# Side-chain replacements in a minibinder against a phage tail terminator protein

The target was a phage tail terminator protein, or possibly one domain of it, and the binder was a 94-residue miniprotein.

Target sequence: MEQNKALRSGVLAHLTENLPGNLFKTSLDDWRIVSVEETPLLMVYLEDGELDSQYMESGEKYSGVLQVSIYLGTGTTDALLDEMGEQIKLAMPVAHRIEGLATLYRRGFRYERSEDGVYRALHLNHIYRLE

Starting binder: QSLRSRRVPVNPADLGPEYADAQVDLDLYRDADGNLAAFVFIHSKAADGATLENIRRLLRARGYELSDDDIDLDVYKGDDGVPAVQLDGVVRPQ

Backbone model:
């Protein structure tokens, strides 16, 4: 769906423009399995969409869940995840409008550690509402 | 009349004077059943005290009455410690 691609790309472009240029080795606007060699990694991806409008014939989805995730490899700390997460929160305040695209509302966070210990992650959970 | 989702300009003080510097978003849209609905987002230190009546006042200031049924209200604090409120509900013009 074209609007989902635009949303992911627009959020990643905003983050890329407003974060320190050397903070991440890899930046993705789509979900995939990552390797430790690609870390520090930034990932922007969608989990859900809801239909908030009776204009269903247009195919627009007006809200859903967007994640902004930081991945780090072994030998790193949650403190480093937290430091990088604070940079993302400065670039994307709790309610952040990308004009012509969407408003992103930050709802929470979740840490993840892989079962094999290869990586750790911080997921910043957002609800989005398309314009 | 069919309406797309649209962002409506709001005066935060319509929630009450303690909200004058709040971030407030109001969207009007049609829900999946065809009802006129409102989405309201409030981010403010005052939002811990936000009641349904504050949101009704905001909506009435825009010419809408919030239905008593099917209100989806969520009050939370993010990691910044500042309260946020999200509401979805069916509305009608006054």
């Amino acid at each position: 769906m074209e609007q989902n691609k635009a949303l992911r790309s627009g959020v990643l472009a905003h983050l890329t423009e407003n974060l320190p240029g050397n903070l991440f080795k890899t930046s993705l606007d789509d979900w995939r399995i990552v390797s430790v060699e690609e870390t520090p990694l930034l990932m922007v991806y969608l989990e859900d969409g809801e239909l908030d409008s009776q204009y269903m014939e247009s195919g627009e989805k007006y809200s859903g869940v967007l994640q902004v995730s930081i991945y780090l490899g072994t030998g790193t700390t949650d403190a480093l995840l937290d430091e990088m997460g604070e940079q993302i929160k400065l670039a994307m305040p709790v309610a952040h409008r990308i004009e012509g695209l969407a408003t992103l509302y930050r709802r929470g966070f979740r840490y993840e550690r892989s079962e094999d210990g290869v990586y750790r992650a911080l997921h910043l959970n957002h609800i989005y509402r398309l314009e | 009349q069919s309406l797309r989702s649209r962002r409506v300009p709001v005066n935060p003080a319509d929630l009450g004077p303690e909200y004058a510097d709040a971030q407030v978003d109001l969207d009007l849209y049609r829900d999946a059943d065809g009802n006129l609905a409102a989405f309201v987002f409030i981010h403010s230190k005052a939002a811990d005290g936000a009641t349904l009546e504050n949101i009704r006042r905001l909506l009435r200031a825009r010419g809408y009455e919030l239905s008593d049924d099917d209100i989806d209200l969520d009050v939370y604090k993010g990691d910044d410690g500042v309260p946020a409120v999200q509401l979805d509900g069916v509305v009608r013009p006054q």

The site centred on a target strand carrying T103, Y105, R106, R107 and F109, with K89, V94, A95, R97 and R129 nearby, a surface that mixed positive charges with aromatic and small hydrophobic groups. The binder met it with several strands and two loops. All structures and changes in binding described here were computed, and none was measured.

Each variant was made from, and compared with, the best design up to that point, called the template.

## F39Q

F39, on the binder's second strand, rested against target Y105 and R129. Its replacement with glutamine was predicted to diminish binding, and the variant could not be placed on the target with confidence. A flexible, polar amide probably made a poor substitute for a flat ring lying against tyrosine and arginine.

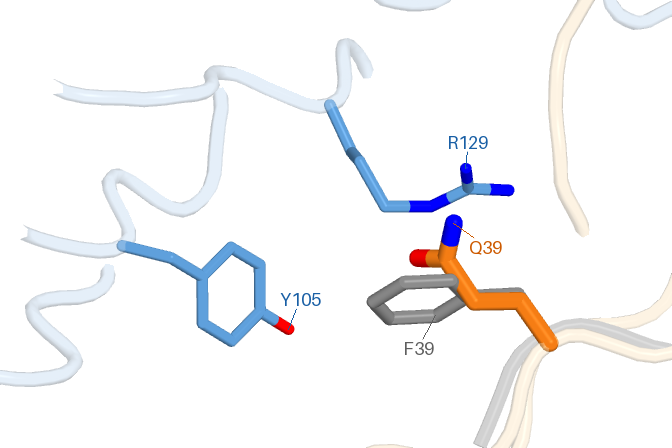
F39Q laid onto the template's pose, with the old side chain in gray, the new one in orange and target Y105 and R129 in blue. Throughout, dashed lines are the polar contacts of just the one model drawn; the description keeps to bonds found in a majority of the models.

## R7A

Binder R7, in the N-terminal loop, hydrogen-bonded to target T103 and Y105 while sitting close to the like charge of target R97. With alanine there, predicted affinity fell, and no reliable binding mode emerged. The hydrogen bonds seem to have been worth more than any relief from repulsion.

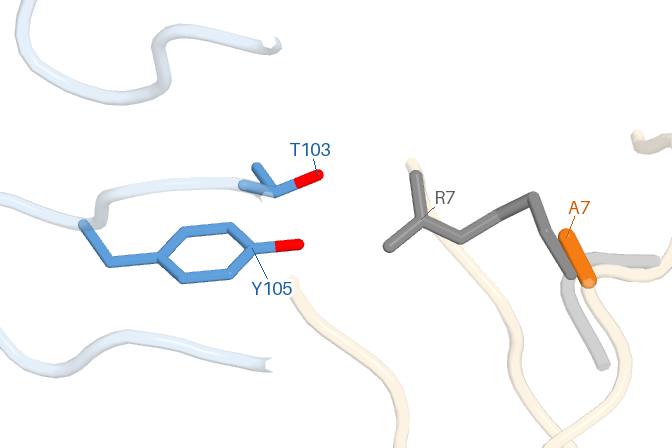
R7A superimposed on the template's pose, beside target T103 and Y105.

## S2R and D79E

Binder S2 had no lasting contact with the target, whereas D79, in a loop, lay against target K89 and F109 and formed salt bridges with K89 and R106. Replacing them with arginine and glutamate left predicted affinity about the same, and neither change was kept.

Binder R2 found no steady partner. In a shifted pose, E79 retained the bridge to target R106, touched P93 and V94, and hydrogen-bonded to the V94 backbone. Among other changes, binder R6 paired with target D52 but approached R129, and binder R7 lost its bond to target T103. Gains and losses may have cancelled.

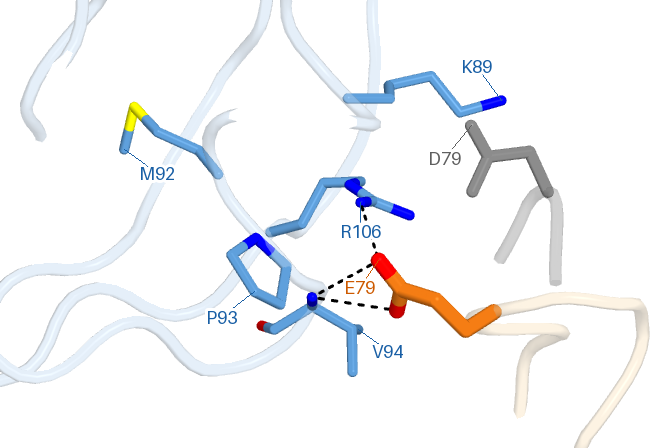
D79E with the old binder laid onto the new pose, among target K89, M92, P93, V94 and R106.

## D27P

On the binder's first strand, D27 formed a salt bridge with target R129. The proline variant was less likely to bind, by the model, and its position on the target was uncertain. Proline removes a backbone NH and fits poorly within most strands, so damage to the sheet may have mattered as much as the missing charge.

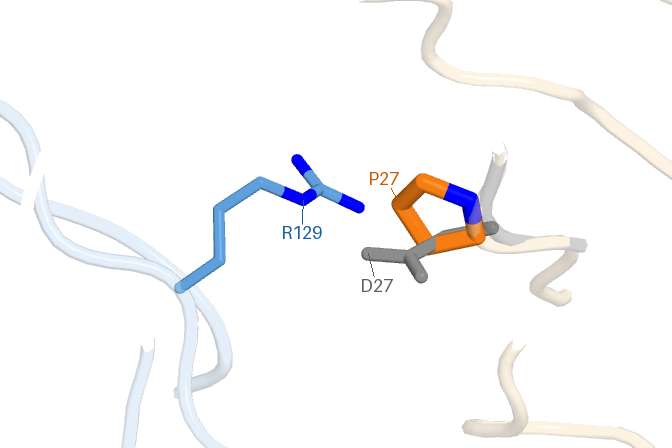
D27P laid onto the template's pose, next to target R129.

## F39D

Aspartate was next to replace binder F39, the ring against target Y105 and R129. This was expected to reduce affinity, and no convincing complex was obtained. An acid might in principle pair with R129, but taken with the glutamine result, the outcome suggested a need for a broad nonpolar surface here.

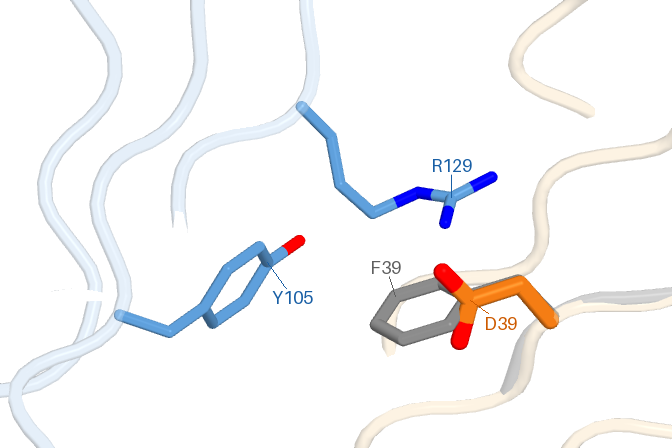
F39D in the template's pose, with target Y105 and R129.

## L3M

L3, near the binder's N terminus, had no steady partner on the target. Methionine made no appreciable difference to predicted binding and was not carried forward. It found no partner either, so the exchange presumably gave the interface nothing to respond to.

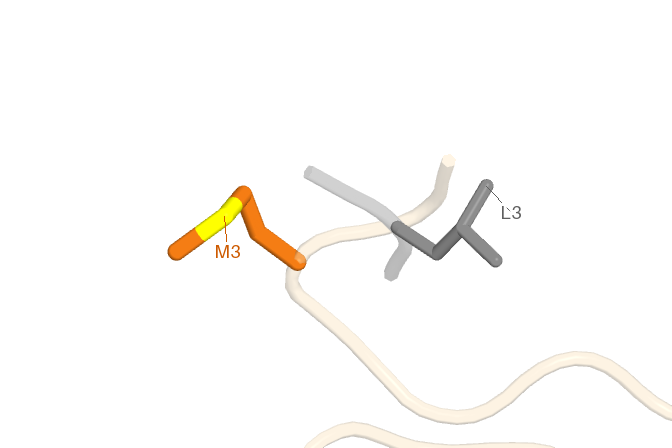
L3M with the old binder laid onto the new pose and no target residue near enough to draw.

## D25E

Binder D25, on the first strand, touched target Y105 and hydrogen-bonded to it. The glutamate variant was predicted to bind worse, and it lacked a well-defined pose. Since the charge was unchanged, the likely problem was reach: an extra methylene can carry a carboxylate out of good hydrogen-bonding geometry.

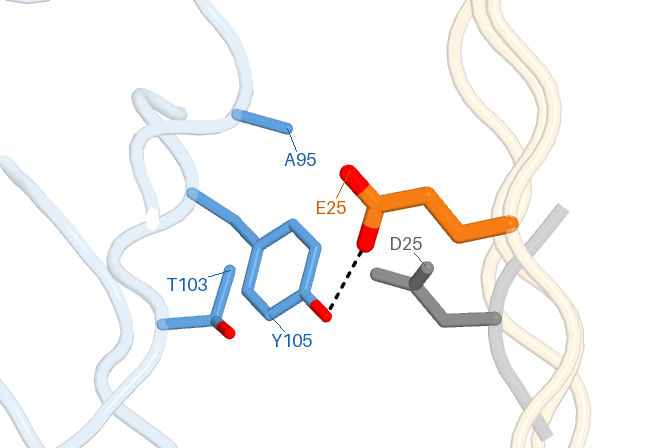
D25E beside target A95, T103 and Y105.

## R30T

Threonine replaced R30, a residue on the binder's first strand with no persistent target contact. Predicted affinity held roughly level, and the template stayed as it was. The pose shifted, but T30 did not engage the target either, suggesting that this side chain contributed little.

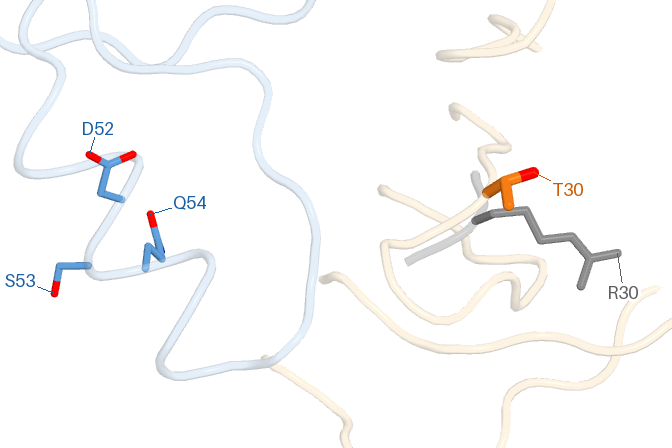
R30T with target D52, S53 and Q54.

## D79Y

This replacement put tyrosine at binder D79, which had touched target K89 and F109 and formed salt bridges with K89 and R106. Predicted affinity rose sharply, and the variant became the template.

The binder shifted, and Y79 settled among target K89, R106, G108, F109, L124 and H126. It hydrogen-bonded to H126, while its backbone bonded to that of target R107. Binder Q23 now met target V94 and A95, and binder D80 met target R106. Lost along the way were the links from binder D27, F41 and Q86 to target R129, A95 and R107, respectively. Despite its charged rim, this patch apparently favored a ring that could cover nonpolar surface while still offering a polar tip.

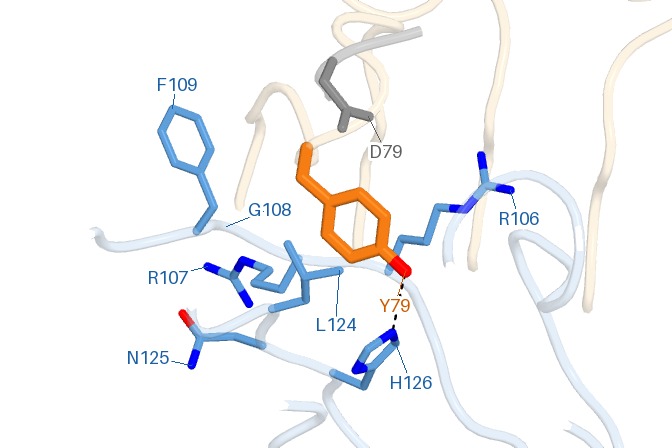
D79Y among target R106, R107, G108, F109, L124, N125 and H126.

## D27E and Y79D

In the new template, binder D27 had no steady contact, and Y79 occupied the patch around target F109, L124 and H126. Glutamate at 27 together with a return to aspartate at 79 was predicted to diminish binding greatly.

E27 formed a salt bridge with target R129, and D79 regained its bridges to target K89 and R106, but the contacts with L124 and H126 disappeared. Binder R7 also lost its bond to target Y105. Removal of the tyrosine was the likelier cause, although this variant did not separate the two replacements.

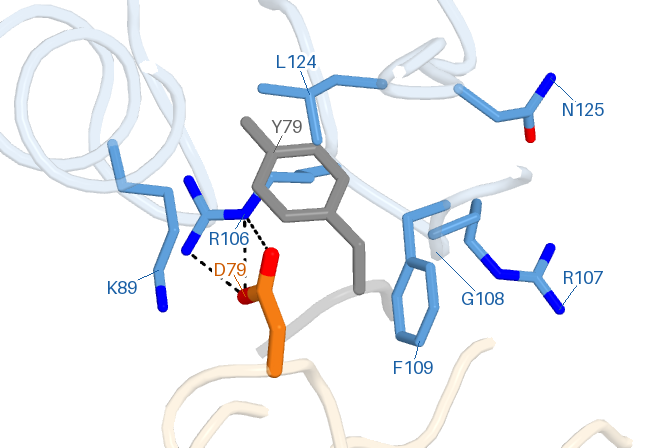
Y79D with target K89, R106, R107, G108, F109, L124 and N125.

## A32S and G49R

Binder A32, in a loop, only grazed target S53, Q54, M56 and E57, and G49, in the binder's first helix, had no stable contact. Serine and arginine at these positions were expected to enhance affinity, and both entered the template.

Neither new side chain held a steady contact with the target. Elsewhere, binder F41 gained contact with target V94, and binder Y29 lost contact with target Q54. These changes did not clearly explain the gain, and neither replacement could be credited alone.

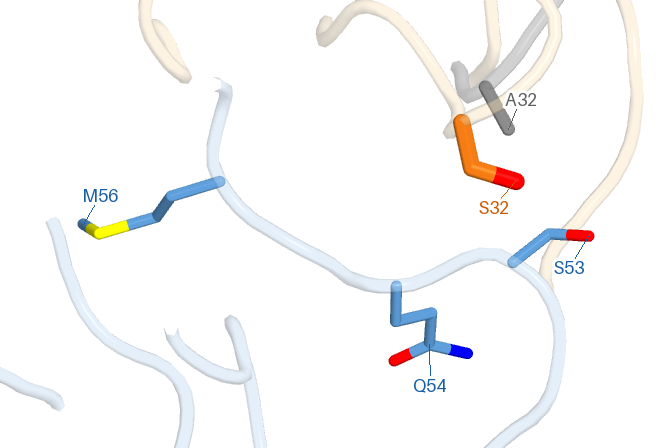
A32S near target S53, Q54 and M56.

## G78A

G78, on the binder's fourth strand just before Y79, made only glancing contact with target R107. Alanine was predicted to boost binding and was carried forward.

A78 itself merely brushed target R106 and R107. The new contacts appeared at the binder's N terminus, where L3 met target E131, and R4 hydrogen-bonded to target Q3 and lay against L130. Alanine restricts the backbone more than glycine and may have steadied the strand, though any link to those distant contacts remained conjecture.

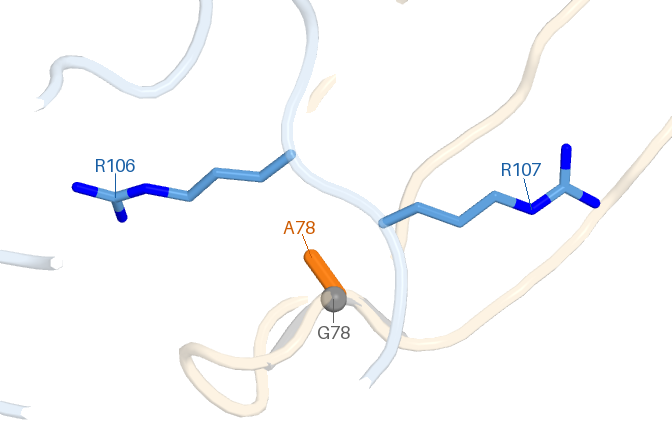
G78A beside target R106 and R107.

## R4M

Binder R4 now hydrogen-bonded to target Q3, formed a salt bridge with E60, lay against Y62, L130 and E131, and shared a backbone hydrogen bond with E131. With methionine in its place, the design was far less likely to bind, by the model.

M4 held no steady contact, and binder L3 and Q86 lost their hold on target E131 and I127. Methionine is long but lacks the guanidinium group, so arginine's charge and hydrogen bonds probably anchored this segment.

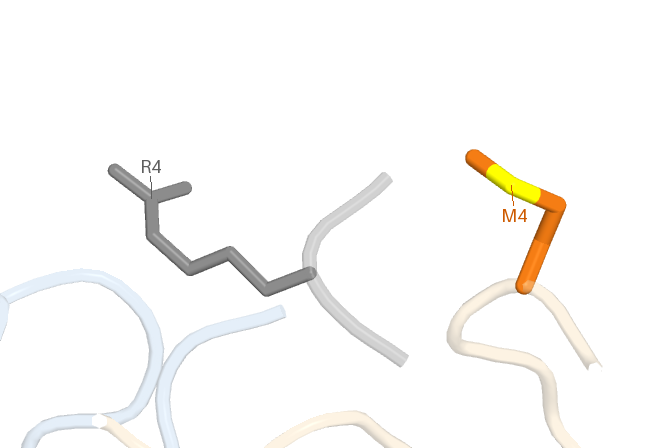
R4M with the old binder laid onto the new pose, where no target residue is close enough to show.

## R7Y

Binder R7 still hydrogen-bonded to target T103 and remained near target R97. Predicted affinity fell steeply on replacement with tyrosine, and no trustworthy pose was found. With both a small residue and a large aromatic one disfavored, the position seemed to depend on arginine's particular reach and hydrogen-bond donors.

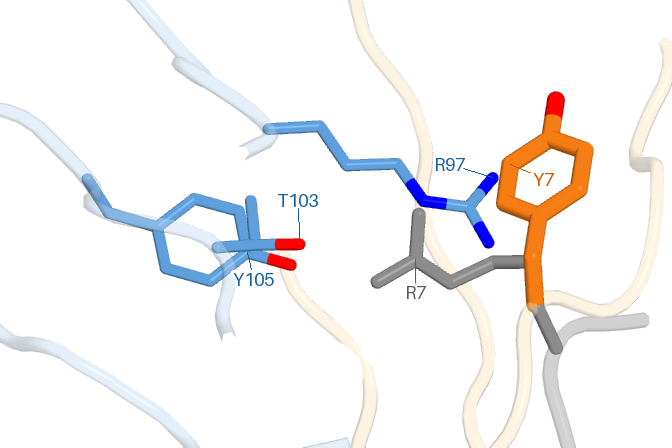
R7Y laid onto the template's pose, with target R97, T103 and Y105.

## Y79D

Here aspartate alone replaced binder Y79, which had nestled against target K89, R106, G108, F109, L124 and H126. The variant was predicted to bind much worse.

In a shifted pose, D79 touched only target K89 and R106, forming a salt bridge with the latter. Binder L3 and R4 lost contacts too, although binder R6 gained some with target D52 and Y62. This single reversal supported the inference that the tyrosine's packing and hydrogen bonds outweighed charge pairing at this spot.

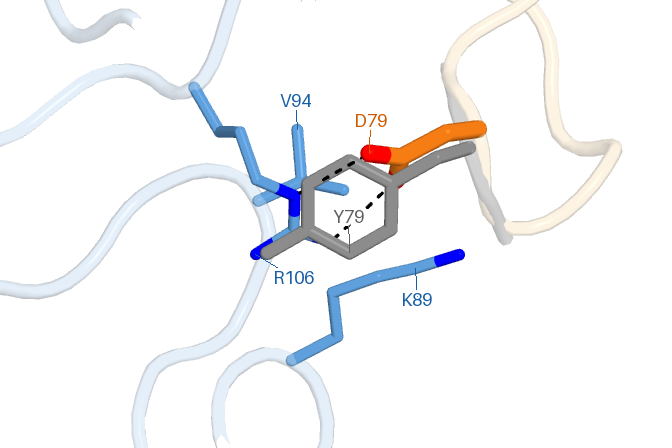
Y79D with the old binder laid onto the new pose, near target K89, V94 and R106.

## S32E

Binder S32 lay at the fringe of the interface, in faint contact with target Y55 and M56. The glutamate variant was predicted to bind about as well as the template, so serine stayed.

E32 leaned on target Y55 and made a backbone-to-backbone hydrogen bond with it, while binder R4 and Q23 lost contact with target L130 and V94, respectively. The local gain may simply have been offset.

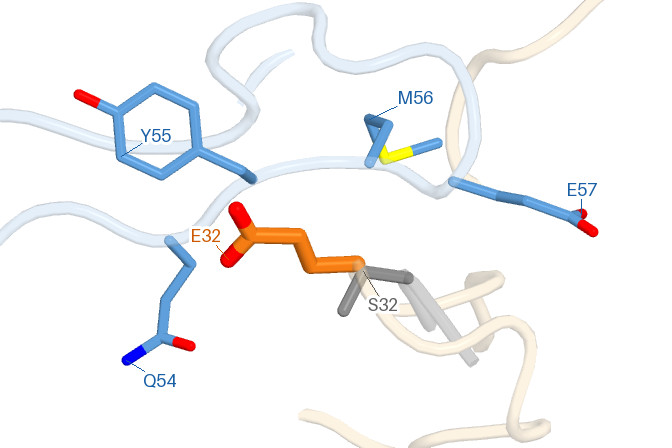
S32E alongside target Q54, Y55, M56 and E57.

## S5Q

Binder S5 sat against target Y62 and hydrogen-bonded to it. Lengthening it to glutamine was expected to reduce affinity.

Q5 instead bonded to target Y55 and touched E131, and binder Y29 also reached Y55. Meanwhile binder L3 lost target E131, and binder R4 lost target Q3 and L130. The longer side chain probably found its new partners at the cost of dislodging its neighbors.

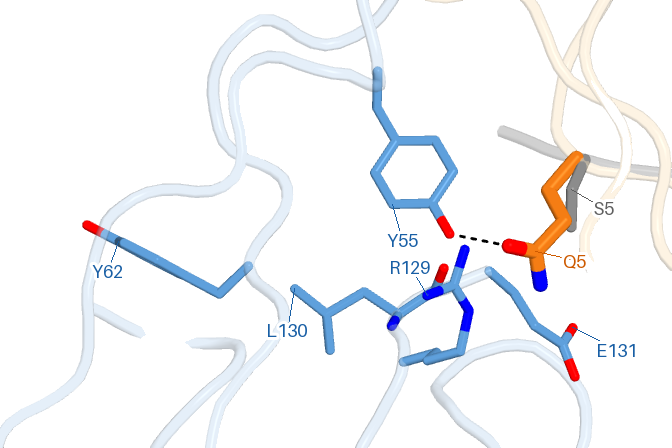
S5Q with target Y55, Y62, R129, L130 and E131.

## The design with A32S, G49R, G78A and D79Y

The best design carried these four replacements. It was predicted to bind far better than the starting binder, and its interface was modelled with confidence.

Final binder: QSLRSRRVPVNPADLGPEYADAQVDLDLYRDSDGNLAAFVFIHSKAADRATLENIRRLLRARGYELSDDDIDLDVYKAYDGVPAVQLDGVVRPQ

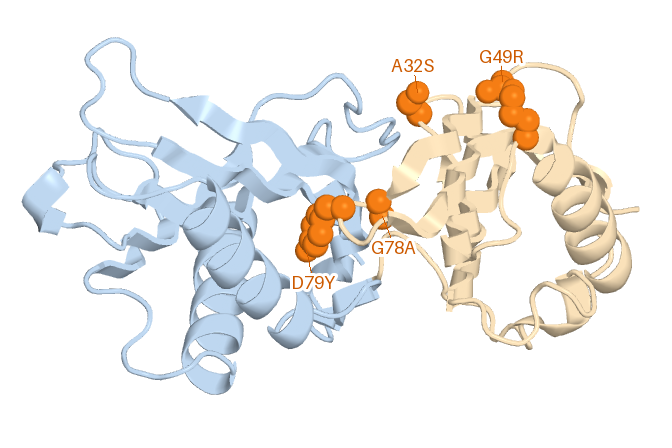
The whole final complex, with the target in pale blue, the binder in pale orange and the side chains that differ from the start as orange spheres.

## What this target wants from a binder

Above all, the predictions favored tyrosine at binder position 79, covering the target patch around G108, F109 and L124 and hydrogen-bonding to H126. Around target Y105, they favored phenylalanine at binder position 39 and the short acid at 25. Binder F41, H43 and Q23 covered target V94, and binder D74, D80 and D88 paired with target R107, R106 and R129, although none of these was tested by replacement.

In the binder's N-terminal loop, the predictions favored arginine at 4 for target Q3 and E60, a small serine at 5 for target Y62, and arginine at 7 for target T103. Alanine was preferred to glycine at binder position 78, while S32 and R49 were supported only as a pair.

The binder replacements to avoid, by the model, were aspartate in place of Y79, polar residues at 39, a longer acid at 25, proline in the first strand, glutamine at 5, and loss of the arginine at 4 or 7. Although the site was rich in positive charge, adding an acid never raised predicted affinity, and at both aromatic positions tested the ring was preferred.